The starting design is a 122-residue nanobody (VHH) modelled against an SCP2 domain-containing protein from Bacillota, where it sits mainly on one short, largely hydrophobic stretch.

Target sequence: MAYSERTQAFVNLYAGIGVLEKYLEIDESARELAKQHNVAIRFLVKDGPDGVVDIKDGACKVYPYDEESKANIVLYFDSCKKFNRLVAGEDVMPIPLKGLFKVLKLMAKPDQWFNVLTGNMADLMRKTEFADEAEKKLSVTLAFYAMTLGAVALGNVDPIAQHAMRATVDGEVALGIRDVAYSTILKSGGKDGKFTAILAKSEKPRAIMEFADIDTAGGVINGTLDAMTAVSTGRLETKGHMLMLDNFNKLAAILPKYLS

Starting design: QVQLQESGGGLVQAGDSLRLSCTTSGSLLGLLSTGWFRQAPGEEREFGASIDFNGDTDYADSVKGRFTISRDNAKNTVYLQMNSLKAEDTAVYYCAAGFLRPEDGGTIEVYWGQGTQVTVSS

Predicted complex (target, then binder):
């Protein structure tokens, strides 16, 4: 399967940046920094995603742009590659169609609040060594939510992932780290369907994948622990509809090349 | 080659109105936005208002409802109508304009005026 800049751009917006929603819910210092600033940034990527990162009162929401959306900054990118370079930390200047002077303030210095917030999140999610157990738990929990969001973004835009989507049935796949974090992937709309990420526990799962603990989740997500080994040793519980589980596993196998 | 000339500053009393003008000379090719900033003594320069190339306006919360930015394209002039002035509006007001330049897929250049003093006495 060839790498796609377009697929990368959707994963970057809706998972890479989208996990800010949970970062602000969980981490008090991140939330307090974000409370000082309200901003709604539309990322308009040619032949790519068109979505809004909306930070208000210490909470973040990321959603597709529609005509009712309001954004006080609009950033245009003439390619998915350019957007992906910006998210990777390269020195890329988007075209600010709205809010030029707000954008210059946001992006002018690495110590500006938005750069600090997103940089701290990115650094935390890339760590392989941790100062303490709390830092490890936060890092793995964010990676777990990014995996959920990334699987959904990938499943909705990648041509091969969409073919697998048509082969599965509608319903909810429940994902979890036992007693730590829970999420849901909803498939709806039959053969013309789509995935939806719900960063909350499923009330009516047709399939379940639950990690026993943080170490298992971290190992499987970062590729140092084989998922089938985790299942066979009881560290990853899998049960329910086999085709739904198989289709999720196909998404999860592709996803690391877009989330690293 | 782009130059910005502000005018209209002065001394007024609280509650008064004042209109600032910013005239741009040179080519407007690539103009994205024109705005007004202000700097009170001992403070950092802060955003006041802006108008984008498509006419969209934006305001800082401290001036919203009292200030109105507008543009006359025939005169290459942007206006800041300041109503219900308060002592805390006392500052040097700077016009700024941002341009998209075509080098290397686009770069942003910002030009500033020299500033005009607005003093609001109570």
């Amino acid at each position: 399967m060839a790498y796609s800049e377009r697929t990368q751009a959707f994963v970057n917006l809706y998972a890479g940046i989208g996990v800010l929603e949970k970062y602000l819910e969980i981490d008090e210092s991140a939330r307090e920094l974000a409370k000082q600033h309200n901003v709604a940034i539309r990322f308009l990527v040619k032949d790519g995603p068109d979505g809004v990162v909306d930070i208000k009162d210490g909470a973040c929401k990321v959603y597709p742009y529609d005509e009712e959306s309001k954004a006080n900054i609009v950033l245009y990118f003439d390619s998915c590659k350019k957007f992906n370079r910006l998210v990777a930390g390269e020195d890329v200047m988007p075209i600010p169609l709205k809010g030029l002077f707000k954008v210059l303030k946001l992006m002018a210095k690495p110590d500006q609040w938005f750069n600090v917030l997103t940089g701290n999140m990115a650094d935390l999610m890339r760590k392989t060594e941790f100062a303490d157990e709390a830092e490890k738990k936060l890092s793995v929990t964010l990676a777990f939510y990014a995996m959920t969001l990334g699987a959904v973004a990938l499943g909705n835009v990648d041509p091969i992932a969409q073919h697998a989507m048509r082969a599965t049935v509608d319903g909810e796949v429940a994902l979890g780290i036992r007693d730590v974090a829970y999420s849901t992937i909803l498939k709806s709309g039959g053969k013309d369907g789509k995935f939806t990420a719900i960063l909350a526990k499923s009330e009516k799962p047709r399939a379940i994948m639950e990690f026993a603990d943080i170490d298992t989740a971290g190992g499987v997500i970062n590729g140092t622990l084989d998922a089938m080994t985790a299942v066979s040793t009881g560290r990853l519980e899998t049960k329910g509809h086999m085709l739904m589980l198989d289709n999720f596993n196909k998404l999860a196998a592709i996803l690391p090349k877009y989330l690293s | 080659q782009v130059q910005l000339q502000e005018s209209g500053g002065g001394l007024v009393q609280a509650g008064d109105s004042l209109r600032l003008s910013c005239t741009t000379s040179g080519s407007l090719l690539g103009l994205l936005s024109t705005g007004w900033f202000r700097q009170a003594p001992g403070e950092e320069r802060e955003f006041g208002a802006s108008i984008d190339f498509n006419g969209d306006t934006d305001y800082a919360d401290s001036v919203k409802g009292r200030f109105t930015i507008s543009r006359d394209n025939a005169k290459n002039t942007v206006y800041l109508q300041m109503n219900s002035l308060k002592a805390e509006d006392t500052a040097v007001y700077y016009c700024a304009a941002g341009f998209l330049r075509p080098e290397d897929g686009g770069t942003i250049e910002v030009y500033w005026g020299q500033g005009t003093q607005v003093t609001v006495s109570s």

Residues are numbered sequentially along each chain, not by an antibody scheme. Binder F37 (framework), S50 (CDR2) and A96 (CDR3) gather around target F101. In CDR1, L32 rests on target P96 and S33 on target L100. In CDR2, F53 lies against target L97, and D58 forms a salt bridge with target K102. In CDR3, the binder's own L100 meets target I95, I108 covers target M93 and P96, and G105 makes a backbone hydrogen bond to target K82.

All structures and outcomes here are a model's predictions, plausible but untested by experiment.

## Variant 1

Q: What does S33→E/E109→R, in CDR1 and CDR3, do to the starting design?

A: Predicted affinity rises, and this variant becomes the parent, the design on which further changes are made. Serine 33 rested only on target L100. The longer glutamate keeps that contact, hydrogen-bonds to the same residue's backbone and reaches target F101. Binder D56 also gains a salt bridge with target K98. Position 109 has no lasting contact before or after, so E33 is the likelier cause, though the two changes are not tested apart.

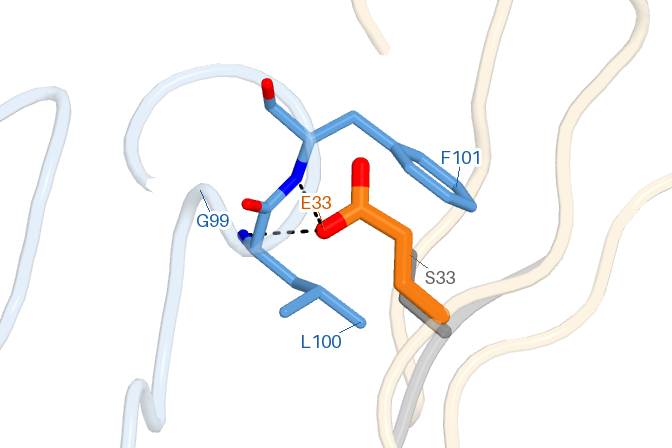
S33→E beside target G99, L100 and F101, with the old side chain gray, the new one orange and target residues blue. These views use one predicted model apiece and draw its polar contacts as dashes; the discussion ignores those that don't recur across predictions.

## Variant 2

Q: How does G35→P/F53→L, in CDR1 and CDR2, compare with the parent?

A: It is predicted to bind far worse, so the parent stays. Binder G35 grazed target F101 and F53 lay on target L97, but the variant cannot be placed reliably. Proline restricts the backbone and removes an amide hydrogen, while leucine offers less surface than a phenyl ring. Either could be responsible.

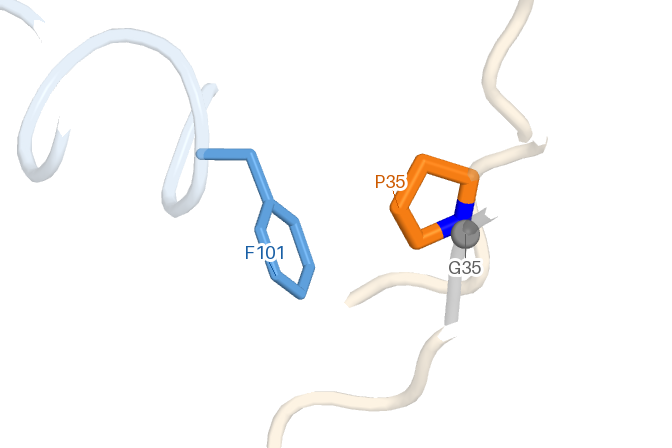
G35→P near target F101.

## Variant 3

Q: What follows from L32→A/G35→I, both in CDR1?

A: Predicted affinity falls sharply, and neither change is kept. With no dependable pose, only the old contacts offer clues. Alanine probably cannot cover target P96 as L32 did, and isoleucine puts a branched side chain near target F101, where glycine may have been leaving necessary room.

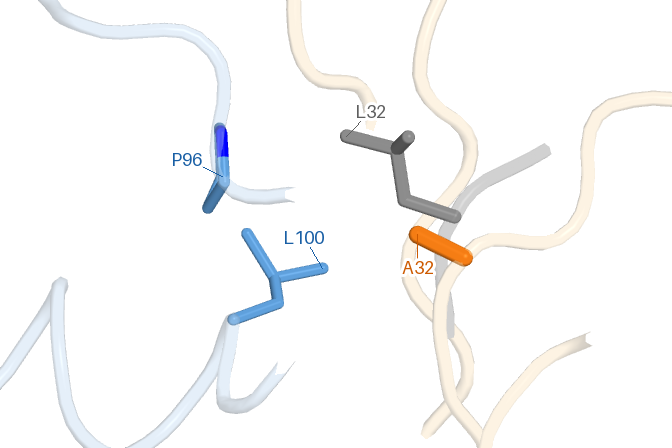
L32→A beside target P96 and L100.

## Variant 4

Q: What is the effect of S50→P/D56→T in CDR2?

A: The variant is predicted to bind worse and is set aside. Binder S50 sat against target F101, which proline only brushes. Binder D56 both leaned on target K98 and paired with its charge, whereas neutral threonine hardly reaches it. Both weakened contacts plausibly contribute.

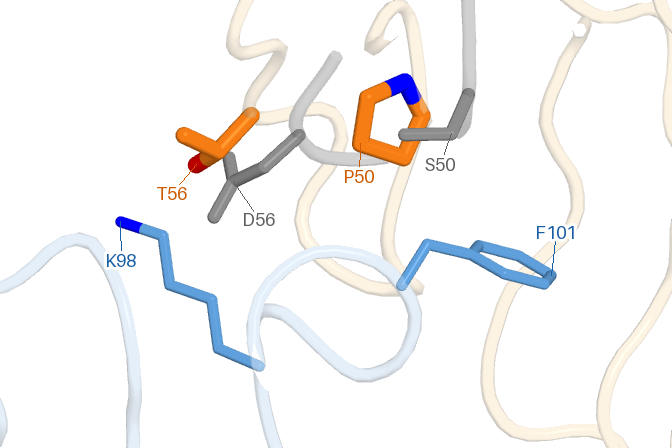
S50→P/D56→T with target K98 and F101.

## Variant 5

Q: How does the design respond to E33→R/S50→I, in CDR1 and CDR2?

A: There is a large fall in predicted affinity, and the parent stands. No convincing complex emerges. Arginine reverses the charge at binder position 33 and probably cannot reproduce glutamate's hydrogen bond to the target L100 backbone. Isoleucine, though hydrophobic, may be too bulky for the place serine held against target F101.

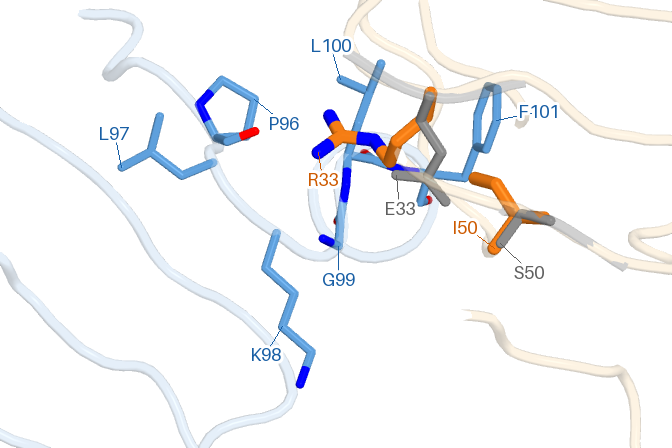
E33→R/S50→I laid onto the parent's pose, with target P96 through F101.

## Variant 6

Q: What happens with D52→Q/A96→V, in CDR2 and CDR3?

A: Predicted affinity falls, so both changes are dropped. Binder D52 only skimmed target L97 and K98. Glutamine settles against K98, but that lysine's salt bridge with binder D56 disappears, perhaps a poor exchange. Valine touches target F101 as alanine did, so any cost of its extra bulk is not evident from the contacts.

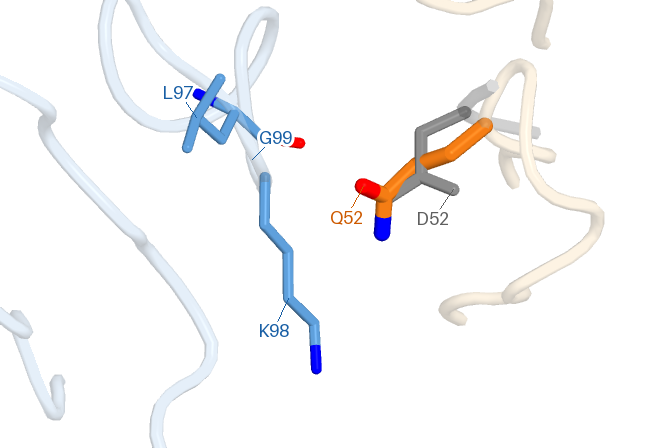
D52→Q beside target L97, K98 and G99.

## Variant 7

Q: N54→Q/D104→E lengthens a CDR2 and a CDR3 side chain by one carbon each. What results?

A: This variant is predicted to bind better and becomes the parent. Binder N54 had no consistent contact, and glutamine just grazes target L97. Position 104 has no stable partner on the target with either acid. The contacts do not explain the gain.

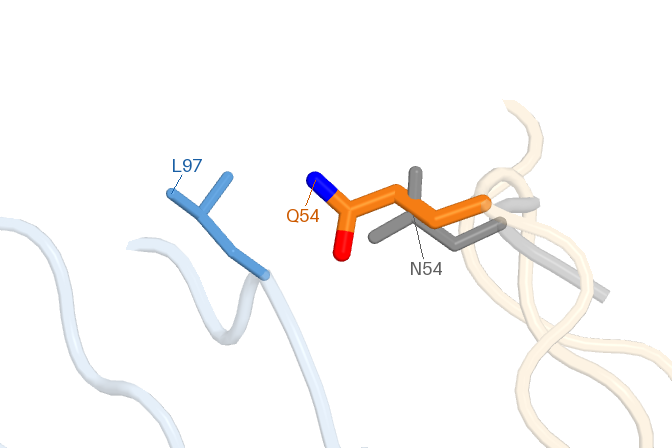
N54→Q near target L97.

## Variant 8

Q: How does S50→M/F53→R, in CDR2, fare against the new parent?

A: It is predicted to bind worse and is not carried forward. Methionine still lies against target F101, but arginine gives up the hold that F53 had on target L97. Binder E33 gains hydrogen bonds to the backbone of target G99 and F101, which apparently do not offset the lost hydrophobic contact or possible crowding at position 50.

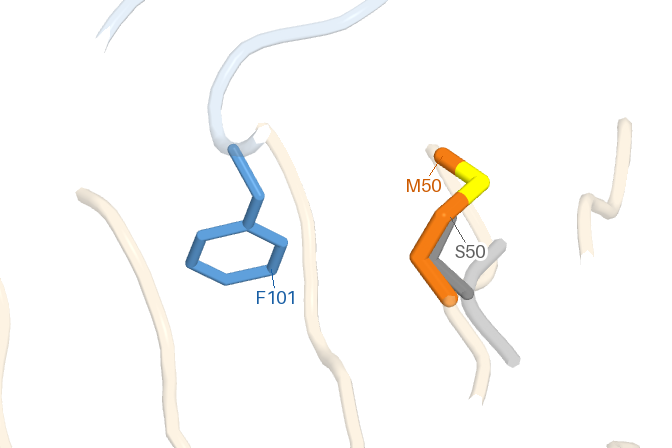
S50→M beside target F101.

## Variant 9

Q: What comes of T34→P/I108→L, in CDR1 and CDR3?

A: Predicted affinity falls steeply, leaving the parent in place. Leucine covers target M93, P96 and L100, just as I108 does in the parent, while proline loses threonine's faint touch on target F101.

The larger shifts are elsewhere. Binder L32 comes away from target P96, E33 from target F101 and F53 from target L97, although E33 now rests on target G99 and hydrogen-bonds to its backbone. This suggests that proline distorts CDR1 and its surroundings, but a role for leucine cannot be excluded.

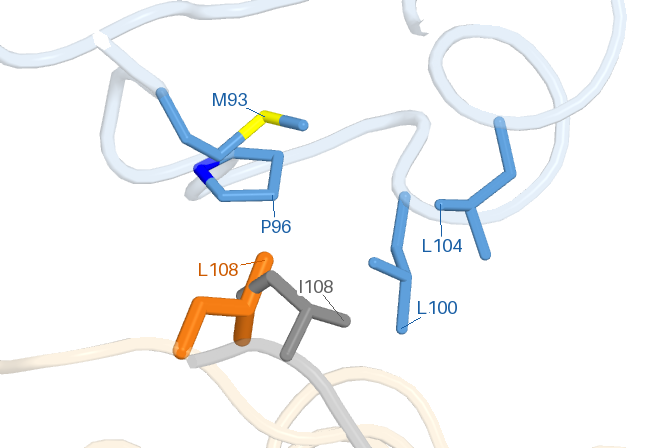
I108→L with target M93, P96, L100 and L104.

## Variant 10

Q: What does E33→L/I108→N, in CDR1 and CDR3, do?

A: The variant is predicted to bind much worse and is discarded. Its position on the target is unresolved. Leucine's side chain cannot make E33's hydrogen bond to the target L100 backbone, and polar asparagine seems ill suited to the nonpolar patch of target M93, P96 and L100 that I108 covered.

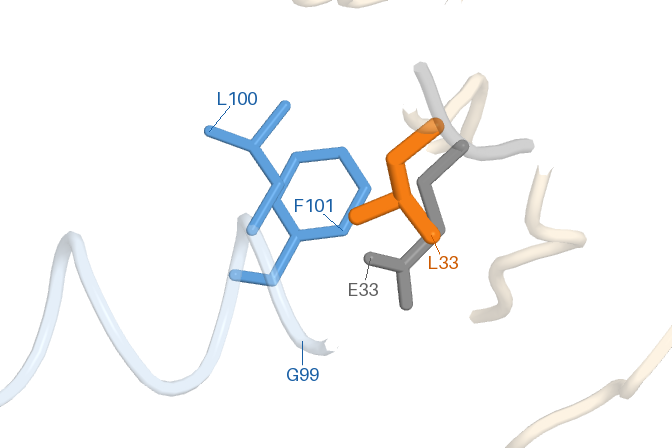
E33→L beside target G99, L100 and F101.

## Variant 11

Q: What about G35→F/F53→W, in CDR1 and CDR2?

A: Predicted affinity falls a long way, and the parent is retained. The model finds no trustworthy arrangement. A phenyl ring at binder position 35 may compete for space with target F101, and tryptophan may not fit against target L97 as F53 did.

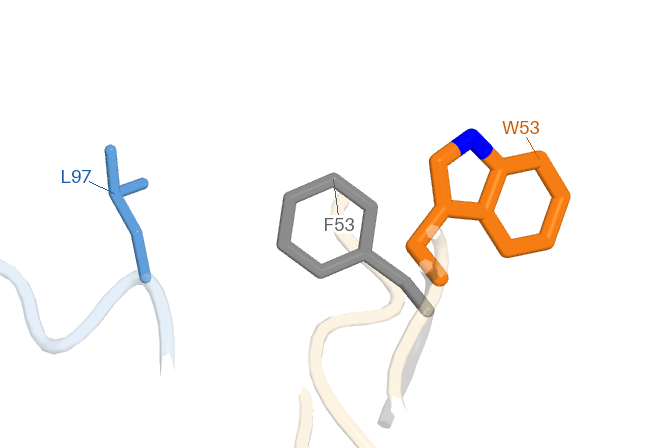
F53→W near target L97.

## Variant 12

Q: How does E33→I/D52→M, in CDR1 and CDR2, turn out?

A: It is predicted to bind far worse, so the parent is unchanged. Two acids become hydrophobic, and no reliable pose remains. Binder D52 had only glancing contact with target L97 and K98, making the loss of E33's hydrogen bond to the target backbone the more obvious suspect, though methionine could also interfere.

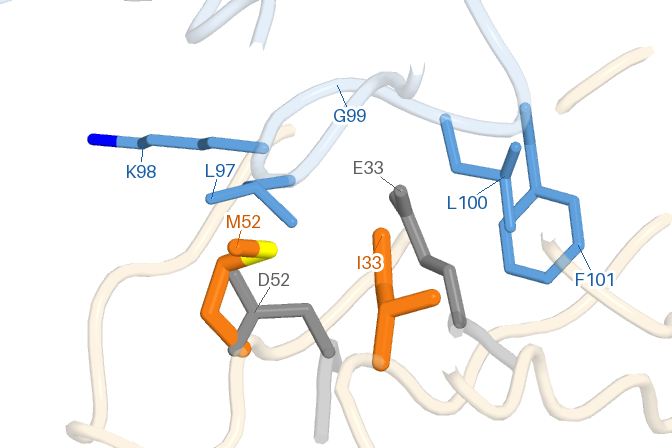
E33→I/D52→M with target L97 through F101.

## Variant 13

Q: What is the result of S50→A/L100→F, in the binder's CDR2 and CDR3?

A: Predicted affinity rises, and both changes pass into the parent. Alanine keeps serine's contact with target F101, staying small while shedding a hydroxyl beside a nonpolar ring. Phenylalanine keeps leucine's contact with target I95 and offers a broader surface. Binder E33 also gains a hydrogen bond to the target F101 backbone, and I108 reaches target L104. The interface seems to seat more closely, although neither change can be credited alone.

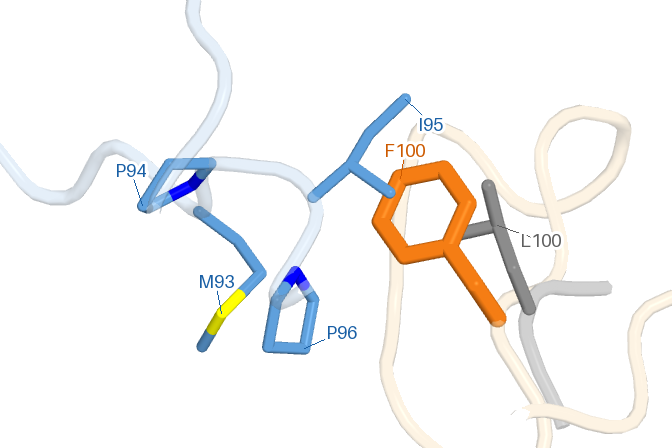
Binder L100→F beside target M93, P94, I95 and P96.

## Variant 14

Q: How does D58→Y/A96→P, in CDR2 and CDR3, compare with this parent?

A: Predicted affinity falls greatly, and the changes are not kept. The complex cannot be modelled with confidence. Tyrosine lacks the charge that paired binder D58 with target K102, and proline may disturb the backbone where binder A96 supported target F101.

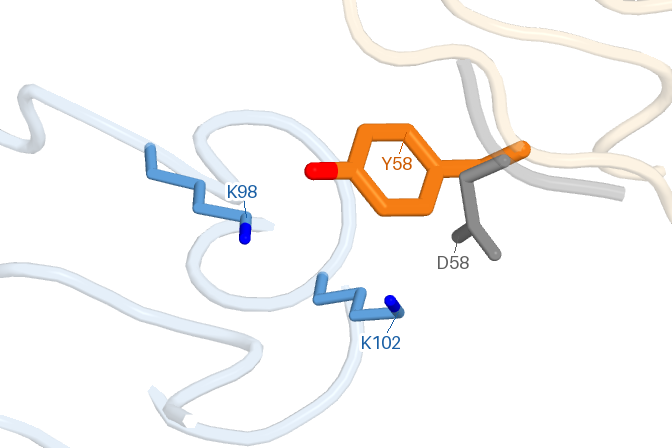
D58→Y near target K98 and K102.

## The resulting design

The best design is variant 13, which carries S33→E/S50→A/N54→Q/L100→F/D104→E/E109→R and is predicted to bind far better than the start, with a confidently modelled interface.

Final sequence: QVQLQESGGGLVQAGDSLRLSCTTSGSLLGLLETGWFRQAPGEEREFGAAIDFQGDTDYADSVKGRFTISRDNAKNTVYLQMNSLKAEDTAVYYCAAGFFRPEEGGTIRVYWGQGTQVTVSS

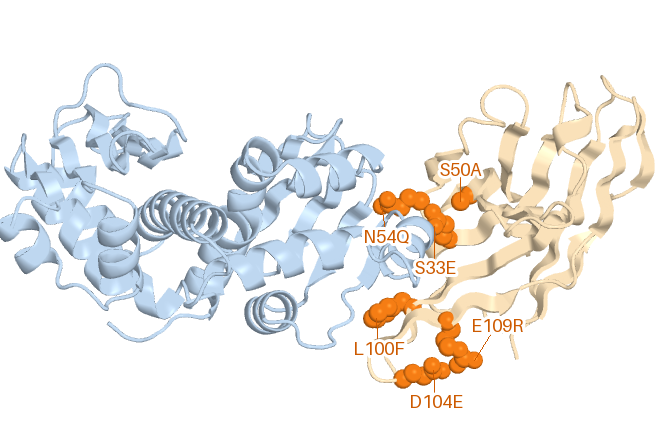
The whole final complex, with the target pale blue, the binder pale orange and side chains that differ from the start as orange spheres.

## What the target wants

The predictions favor hydrophobic cover along target M93 to L104, secured by a few polar contacts. Because changes always come in pairs here, preferences at single positions are inferences.

Around target F101, the favored binder has aromatic F37 and small residues that leave room: glycine at 35, alanine or serine at 50, and alanine at 96. Glutamate is preferred at 33, where it hydrogen-bonds to the backbone of target L100 and F101. The remaining nonpolar cover comes from binder L32 on target P96 and L100, F53 on target L97, F100 on target I95, and I108 across target M93, P96, L100 and L104. Binder D58 supplies an acid for target K102. The salt bridge from binder D56 to target K98 may help earlier parents, but it is not among the final design's main contacts.

The predictions disfavor variants with proline at binder positions 34, 35, 50 or 96, added bulk at 35, 50 or 96, or a basic or hydrophobic residue at 33. They also argue for leaving L32, F53, D58 and I108 as they are.